Student: What surface does this nanobody cover on its target, a calmodulin-like protein from Branchiostoma?

Target: MAGQLTDAQIAKMREQFVTFSQDGSGKVTADQMIQVYGALGIALSEEQKQEIRKAVLAVDPSGGPISADDYLARMQMTDSAMAAFKMFDKDNSGYIDKNEIIQGMAQLGMQVTEEEAEEMLQEADTDGDGRINYEEFAKTFQ

Starting binder: EVQLVESGGGVVQPGGSLRLSCVASRIWAILNPKAWYRQTPGNQRDWLATITFFGSTNYADSVKGRFTVSRDNAKNTVYLQMNSLRPEDTALYYCRDDVTGYWGQGTLVTVSS

Computed backbone of the complex, before any changes:
């Protein structure tokens, strides 16, 4: 959801965090975050509002106000992780293997050796099956 | 858990340059979007720059054209290159993992004549 915002919408969102913060801090609660989306012209379903509340709690378990950067990073991880997974999982098998790590990193302009790719595989492969599913992949960002 | 260590701070003259480093503790963590912030005493941390998963960069107007963020997976490091430094750039500089919300401990930059 937030990962579908344009750069212009993200810039406006940062401005609206200042506008809707109670103390001018630029930090907003989940309810204020819903108002920020309204200011961007985005209508939210109840399911989307719950996603926002969940994202705020993931950043700050107390539910307290959070910054635009904290919110965008959390939402970007969700959308970026799936997009990144699809970039790496070239054959749509639902898994990333070592060769796909090498190829995907090269597409990002970052060459890795076989040994480095094996280290990356081992870091992410928590169930030990020699490949990375989406759940394991998403955990690498945590 | 992702952990971040900043380094490269120091004392420089106005107009000088400095490169800050942010080393991530996990190999995949280099790909999490990273942001640089700075903080002066008694103030909130100010966002400076972000590098995204795909390598796109964004900058605050106050540093655009002077600061450059980049990354190097061989060293598991995100860099902030700071050029044309001014006394107003004196601050504690932080690297933040934008996914986990974790901050490094900070590295001090002092720009003085």
């Amino acid at each position: 959801m937030a990962g579908q915002l344009t750069d212009a919408q993200i810039a406006k969102m940062r401005e609206q965090f200042v506008t809707f913060s109670q103390d001018g801090s630029g930090k907003v609660t989940a309810d204020q975050m819903i108002q920020v989306y309204g200011a961007l012209g985005i209508a939210l379903s109840e399911e989307q509002k719950q996603e926002i509340r969940k994202a705020v709690l993931a950043v700050d378990p107390s539910g307290g106000p959070i910054s635009a950067d904290d919110y965008l990073a959390r939402m970007q991880m969700t959308d970026s992780a799936m997009a990144a997974f699809k970039m790496f999982d070239k054959d749509n098998s639902g898994y990333i293997d070592k060769n796909e790590i090498i190829q995907g990193m090269a597409q990002l302009g970052m060459q890795v050796t076989e040994e480095e790719a094996e280290e990356m595989l081992q870091e992410a492969d928590t169930d030990g099956d020699g490949r990375i599913n989406y759940e394991e992949f998403a955990k690498t960002f945590q | 858990e992702v952990q971040l260590v900043e380094s490269g701070g120091g004392v420089v003259q106005p107009g000088g340059s400095l490169r800050l480093s942010c080393v991530a503790s996990r190999i995949w963590a280099i790909l999490n979007p990273k942001a640089w912030y700075r903080q002066t005493p008694g103030n909130q941390r100010d966002w400076l720059a972000t590098i995204t998963f795909f390598g796109s960069t964004n900058y605050a107007d106050s540093v655009k054209g002077r600061f450059t963020v980049s990354r190097d997976n061989a060293k598991n490091t995100v860099y902030l290159q700071m050029n044309s430094l001014r006394p107003e750039d004196t601050a504690l500089y932080y690297c933040r993992d934008d996914v986990t919300g974790y901050w490094g401990q900070g590295t001090l930059v002092t720009v003085s004549s």

Tutor: A mostly helical surface, rich in methionine and phenylalanine and edged with acidic residues. All structures and outcomes here are computed, and none is measured. Numbering is sequential along each chain. Mutated residues are the binder's, and the partners they touch are the target's.

Student: One design changes isoleucine 30 to valine in CDR1 and threonine 52 to histidine in CDR2. Ile30 has no steady partner, and Thr52 grazes Gln76. Could this cost some grip?

Tutor: No, the predicted grip stays about the same, so the start remains the running best. Val30 meets Met105 and Met110, and His52 rests on Gln76. The pose shifts and binder backbone hydrogen bonds to Glu123 disappear, perhaps offsetting those gains.

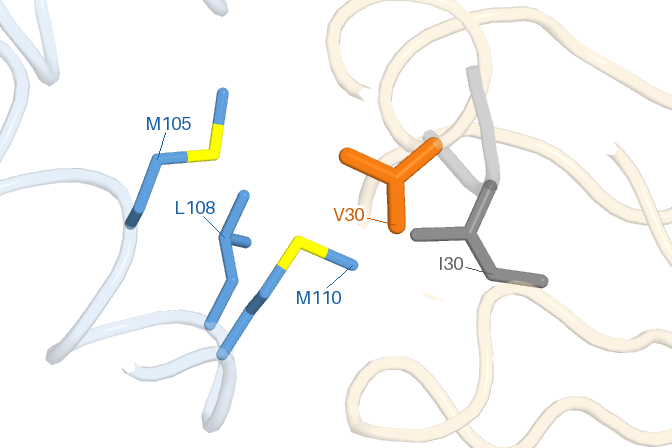
Isoleucine 30 to valine, with the old binder overlaid on the new pose: old side chain gray, new orange, and target Met105, Leu108 and Met110 blue. Throughout, dashed lines are the polar contacts of just the one model drawn; only those that persist from model to model count as bonds in the text.

Student: In CDR1, Arg26 touches Glu123, Ala29 grazes Thr140, Leu31 contacts Met105, Leu108 and Met110, and Pro33 meets Gln76. Should I expect a boost from arginine 26 to valine, alanine 29 to leucine, leucine 31 to glutamate and proline 33 to alanine?

Tutor: No, expect a steep predicted decline, with no reliable pose. Putting a charge among oily side chains at 31 is a plausible cause, though no mutation is isolated.

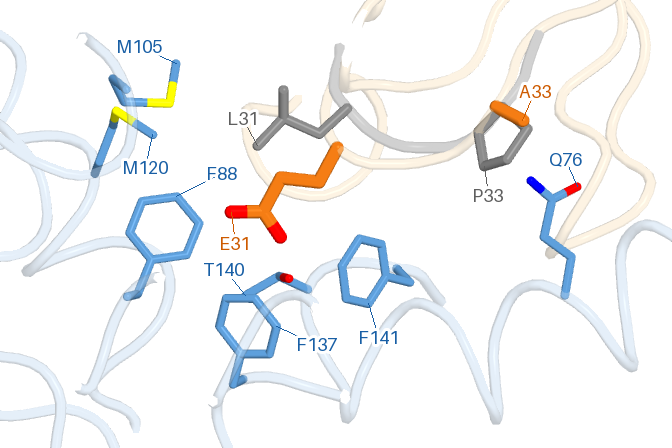
Leucine 31 to glutamate and proline 33 to alanine, overlaid on the earlier pose near target Gln76, Met105 and Phe141.

Student: Next come arginine 26 to asparagine, asparagine 32 to phenylalanine, phenylalanine 53 to glutamate and valine 99 to tryptophan. Besides Arg26 on Glu123, Asn32 hydrogen-bonds to Phe141's backbone, Phe53 in CDR2 covers Ser80, Ala84, Met87, Leu108 and Phe141, and Val99 in CDR3 touches Met77 and Phe141. Would dropping this design mean missing a better binder?

Tutor: No, drop it; predicted binding declines and the pose is uncertain. Glutamate may suit that greasy patch poorly, and the added rings may crowd Phe141.

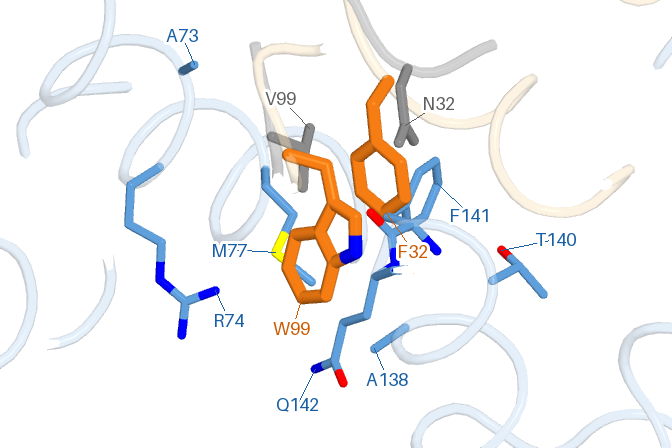
Valine 99 to tryptophan and asparagine 32 to phenylalanine, overlaid on the earlier pose near target Met77 and Phe141.

Student: Trp28 in CDR1 nestles among Phe88, Ile101, Met120 and Phe137, hydrogen-bonding to Met120's backbone. Where does tryptophan 28 to phenylalanine land, paired with asparagine 32 to arginine beside Phe141?

Tutor: Below the running best, by prediction, and without a dependable pose. Phenylalanine is smaller and lacks the ring NH for that bond, though arginine could also be responsible.

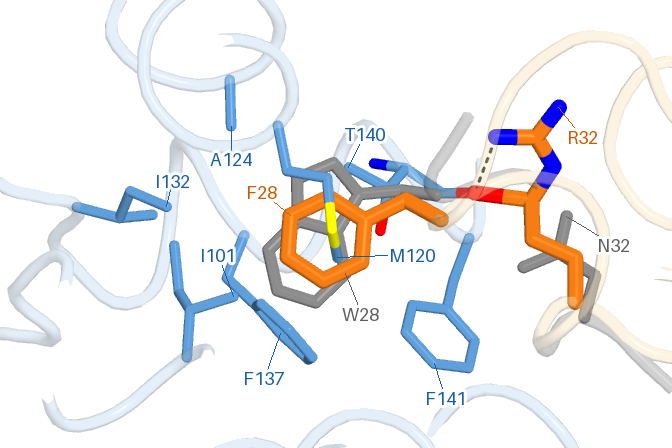
Tryptophan 28 to phenylalanine and asparagine 32 to arginine, with target Ile101, Met120, Phe137 and Phe141.

Student: Could tryptophan 28 to arginine in that pocket, with phenylalanine 53 to isoleucine on the Met87 patch, cost some grip?

Tutor: Yes, the modelled grip loosens, and no convincing pose emerges. Both replacements of Trp28 come with a second mutation, but together they suggest the pocket prefers a large, neutral ring.

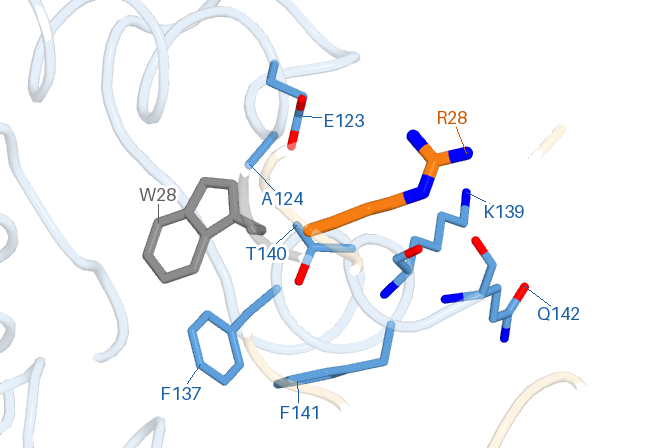
Tryptophan 28 to arginine, overlaid on the earlier pose near target Glu123, Phe137 and Thr140.

Student: Should I expect a boost from phenylalanine 53 to valine on that same patch, plus aspartate 98 to asparagine in CDR3, where Asp98 skims Ala73 and Arg74?

Tutor: No, the prediction is about level, so neither is kept. Val53 retains only Leu108, and Asn98 rests on Ala73. In a shifted pose, binder Trp28 gains Met105 and Ile132, which may compensate. The ring at 53 seems dispensable.

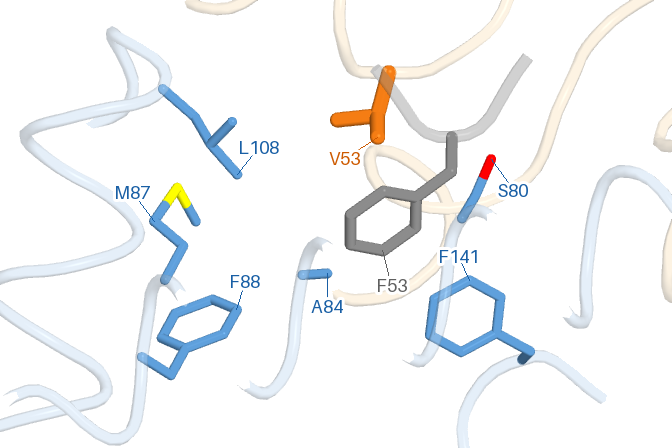
Phenylalanine 53 to valine, with target Ala84, Met87, Leu108 and Phe141.

Student: Another design combines phenylalanine 53 to valine with asparagine 32 to histidine, aspartate 98 to glutamate and valine 99 to serine, whose original residues border Phe141, Ala73 and Met77. If I skip it, do I miss a better binder?

Tutor: Yes, keep it; it is predicted to bind better and becomes the running best. The pose shifts: His32 lies against Phe141 and hydrogen-bonds to Thr140's backbone, Glu98 reaches Ala73, and Ser99 keeps Met77 and Phe141. Val53 also appears in the preceding, level design, so the gain probably involves the other three.

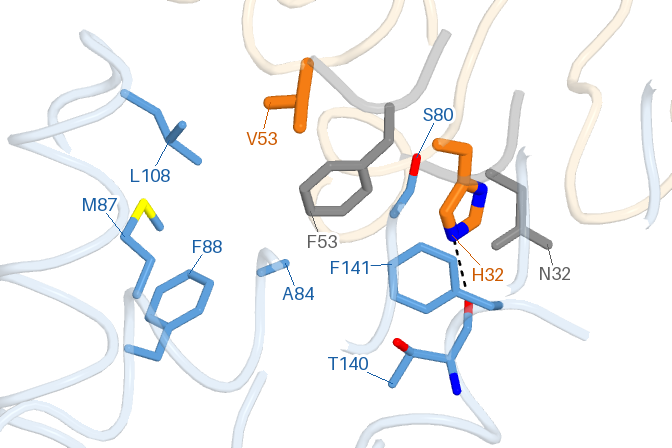
Phenylalanine 53 to valine and asparagine 32 to histidine, with target Leu108, Thr140 and Phe141.

Student: Phe54 in CDR2 now covers Ala83, Ala84, Met87 and Leu108. Where does phenylalanine 54 to arginine land, together with histidine 32 to asparagine at Thr140?

Tutor: Below the running best in predicted binding. Arg54 finds no steady partner, and Asn32 keeps Phe141 but loses the Thr140 bond. Either loss could matter, and a charged side chain seems a poor cover for that nonpolar patch.

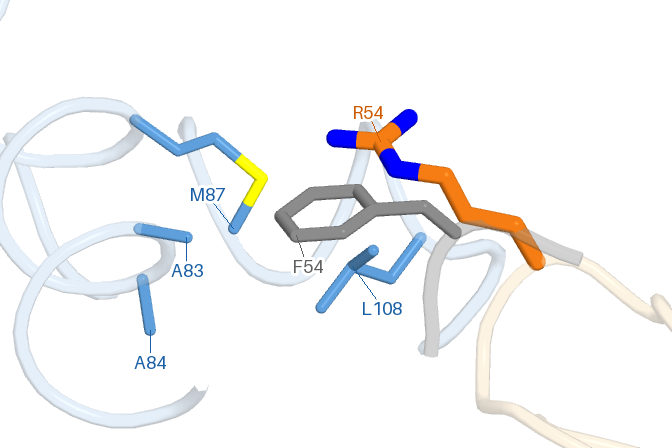
Phenylalanine 54 to arginine, with target Ala83, Ala84, Met87 and Leu108.

Student: In CDR2, Ser56 has no stable contact, and Asn58 brushes Asp7, Ile10 and Gln76. Could serine 56 to valine and asparagine 58 to serine weaken the grip?

Tutor: No, the computed grip holds about steady, and the running best stands. Val56 remains unengaged and Ser58 just brushes Gln76, so there is apparently little to lose in this pose.

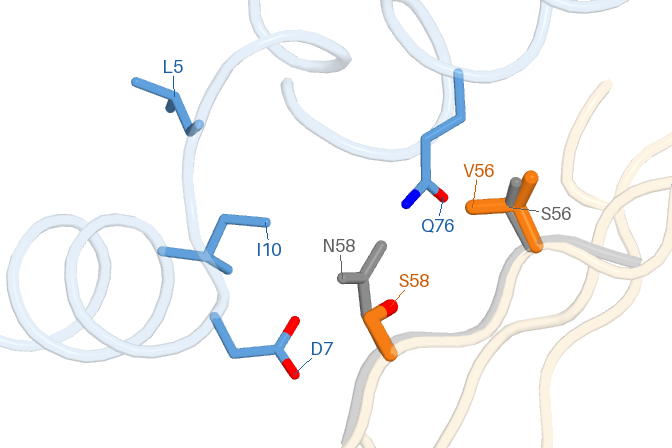
Asparagine 58 to serine and serine 56 to valine, with target Asp7, Ile10 and Gln76.

Student: Ile30 now touches Met105 and Met110, while Thr52 grazes Ser80. Should I expect isoleucine 30 to valine and threonine 52 to histidine to boost binding here?

Tutor: Yes, a boost is predicted, and both join the running best. Val30 keeps both methionines, His52 settles on Gln76, and binder Asn58 gains a hydrogen bond to Asp7. This pair made little difference earlier, so its value seems to depend on the surrounding residues and pose.

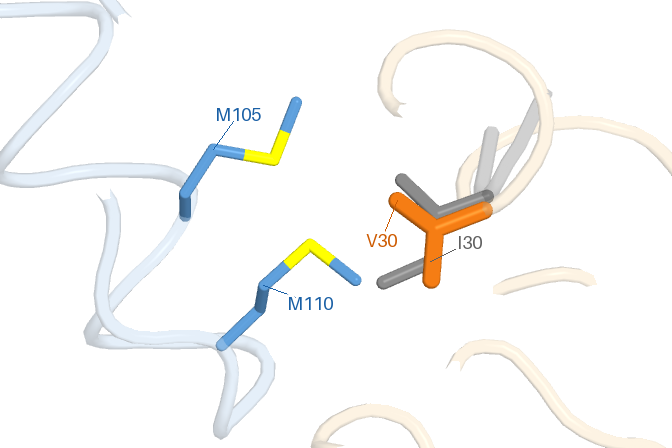
Isoleucine 30 to valine, with target Met105 and Met110.

Student: Tyr59 in CDR2 bonds to Asp7 through its backbone, and Thr100 in CDR3 touches Gln142. I'm tempted to drop tyrosine 59 to phenylalanine with threonine 100 to asparagine. Would I miss a better binder?

Tutor: Yes, keep it; predicted binding improves, making this the running best. Phe59 only skims Asp7, Asn100 stays on Gln142, and binder Arg26 gains a hydrogen bond to Gln142's backbone. That bond may help, but the mutated residues' own contacts don't explain the gain.

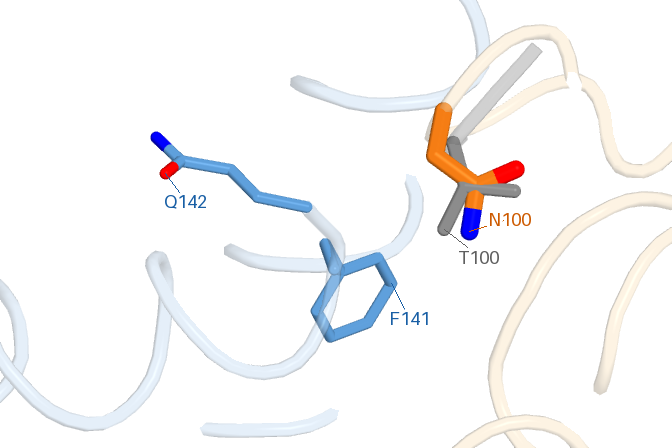
Threonine 100 to asparagine, with target Phe141 and Gln142.

Student: Phe54 lies on Ala83, Met87 and Leu108, while Asn58 bonds to Asp7 and touches Ile10. Where does phenylalanine 54 to tyrosine with asparagine 58 to glutamine land?

Tutor: Below the running best, according to the prediction. Tyr54 loses Ala83, Gln58 loses both partners, and binder framework residues Tyr37 and Trp47 lose Asp69 and Ile10. An added hydroxyl or a longer amide may upset a close fit.

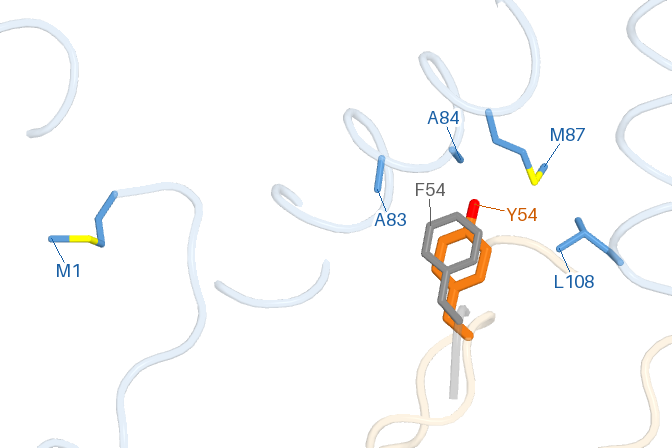
Phenylalanine 54 to tyrosine, with target Ala83, Met87 and Leu108.

Student: Arg26 now forms a salt bridge with Glu123 and bonds to the backbone of Thr140 and Gln142. Ser99 touches Met77 and Phe141. Could arginine 26 to serine and serine 99 to phenylalanine cost some grip?

Tutor: Yes, the predicted grip loosens sharply. Ser26 holds nothing steadily, presumably being too short and uncharged. Phe99 adds Thr140 and Gln142, but binder Trp28, Leu31 and Pro33 each lose a partner, so its bulk may displace CDR1.

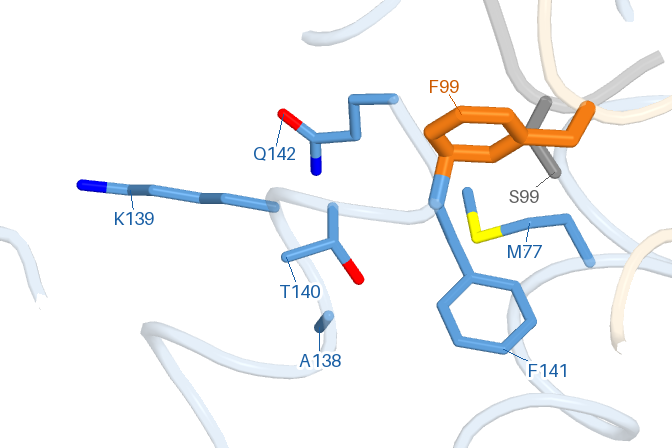
Serine 99 to phenylalanine, with target Met77, Thr140, Phe141 and Gln142.

Student: Leu31 now sits among Ala84, Phe88, Met105, Phe137 and Phe141, His32 bonds to Thr140, and Asn58 and Phe59 border Asp7. Should I expect a boost from leucine 31 to histidine, histidine 32 to phenylalanine, asparagine 58 to aspartate and phenylalanine 59 to aspartate?

Tutor: No, expect a large predicted decline, with no trustworthy pose. Plausibly, histidine is too polar at 31, phenylalanine cannot supply the side-chain bond at 32, and the aspartates repel Asp7.

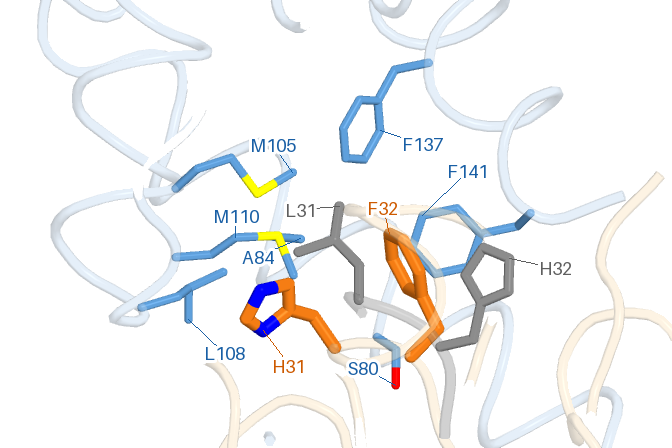
Leucine 31 to histidine and histidine 32 to phenylalanine, overlaid on the earlier pose near target Met105, Phe137 and Phe141.

Student: His32 holds Thr140 and Phe141, and Glu98 rests on Ala73. Would omitting histidine 32 to asparagine with glutamate 98 to aspartate mean missing a better binder?

Tutor: No, leave it out; predicted binding falls a long way. Asn32 only grazes its partners, Asp98 loses Ala73, and binder Arg26 and Pro33 lose contacts too. Reach seems important at one or both positions, since the charge at 98 is unchanged.

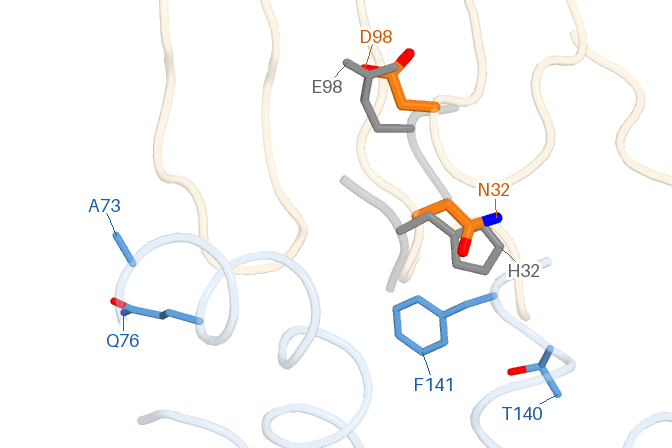
Glutamate 98 to aspartate and histidine 32 to asparagine, with target Ala73, Thr140 and Phe141.

Student: Take Arg26 at Glu123, Leu31 in its pocket, Pro33 on Gln76 and Ser80, and Glu98 on Ala73. Where does a design with arginine 26 to proline, leucine 31 to asparagine, proline 33 to serine and glutamate 98 to glycine land?

Tutor: Far below the running best in the prediction, with the pose unresolved. Losing the salt bridge, putting an amide in an oily pocket and altering loop stiffness could all contribute.

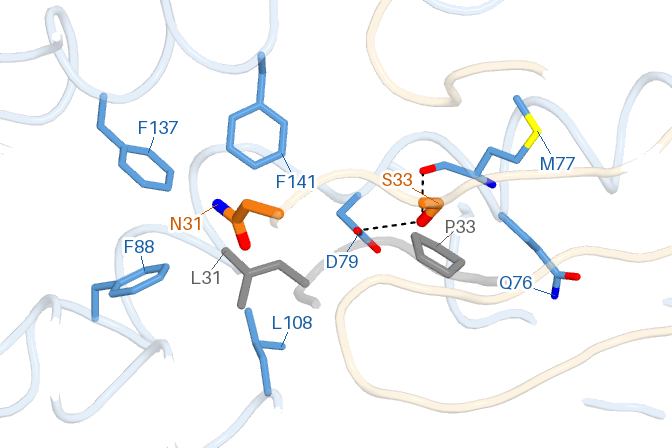
Leucine 31 to asparagine and proline 33 to serine, overlaid on the earlier pose near target Gln76, Phe88 and Phe137.

Student: Which design is best overall?

Tutor: The one carrying Val30, His32, His52, Val53, Phe59, Glu98, Ser99 and Asn100. It is predicted to bind far better than the start, with a confident interface.

Final binder: EVQLVESGGGVVQPGGSLRLSCVASRIWAVLHPKAWYRQTPGNQRDWLATIHVFGSTNFADSVKGRFTVSRDNAKNTVYLQMNSLRPEDTALYYCRDESNGYWGQGTLVTVSS

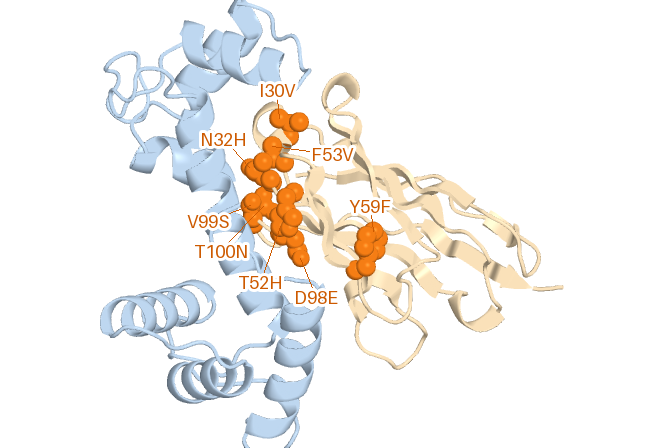
The final complex, with the target pale blue, the binder pale orange and side chains that differ from the start as orange spheres.

Student: What does this target want from a binder?

Tutor: The predictions favor nonpolar anchors in its methionine- and phenylalanine-lined surface: binder Trp28 and Leu31, supported by Val30, with Phe54 over Met87 and Leu108. Around them, they favor polar side chains of suitable reach: Arg26 to Glu123, His32 to Thr140's backbone, Asn58 to Asp7 and Glu98 against Ala73. Small residues suffice at binder positions 53 and 99.

They disfavor charged or more polar replacements at 28, 31 and 54, large rings at 99, losing Arg26 and placing acids near target Asp7. Because the mutations come in groups, each single-position preference remains an inference.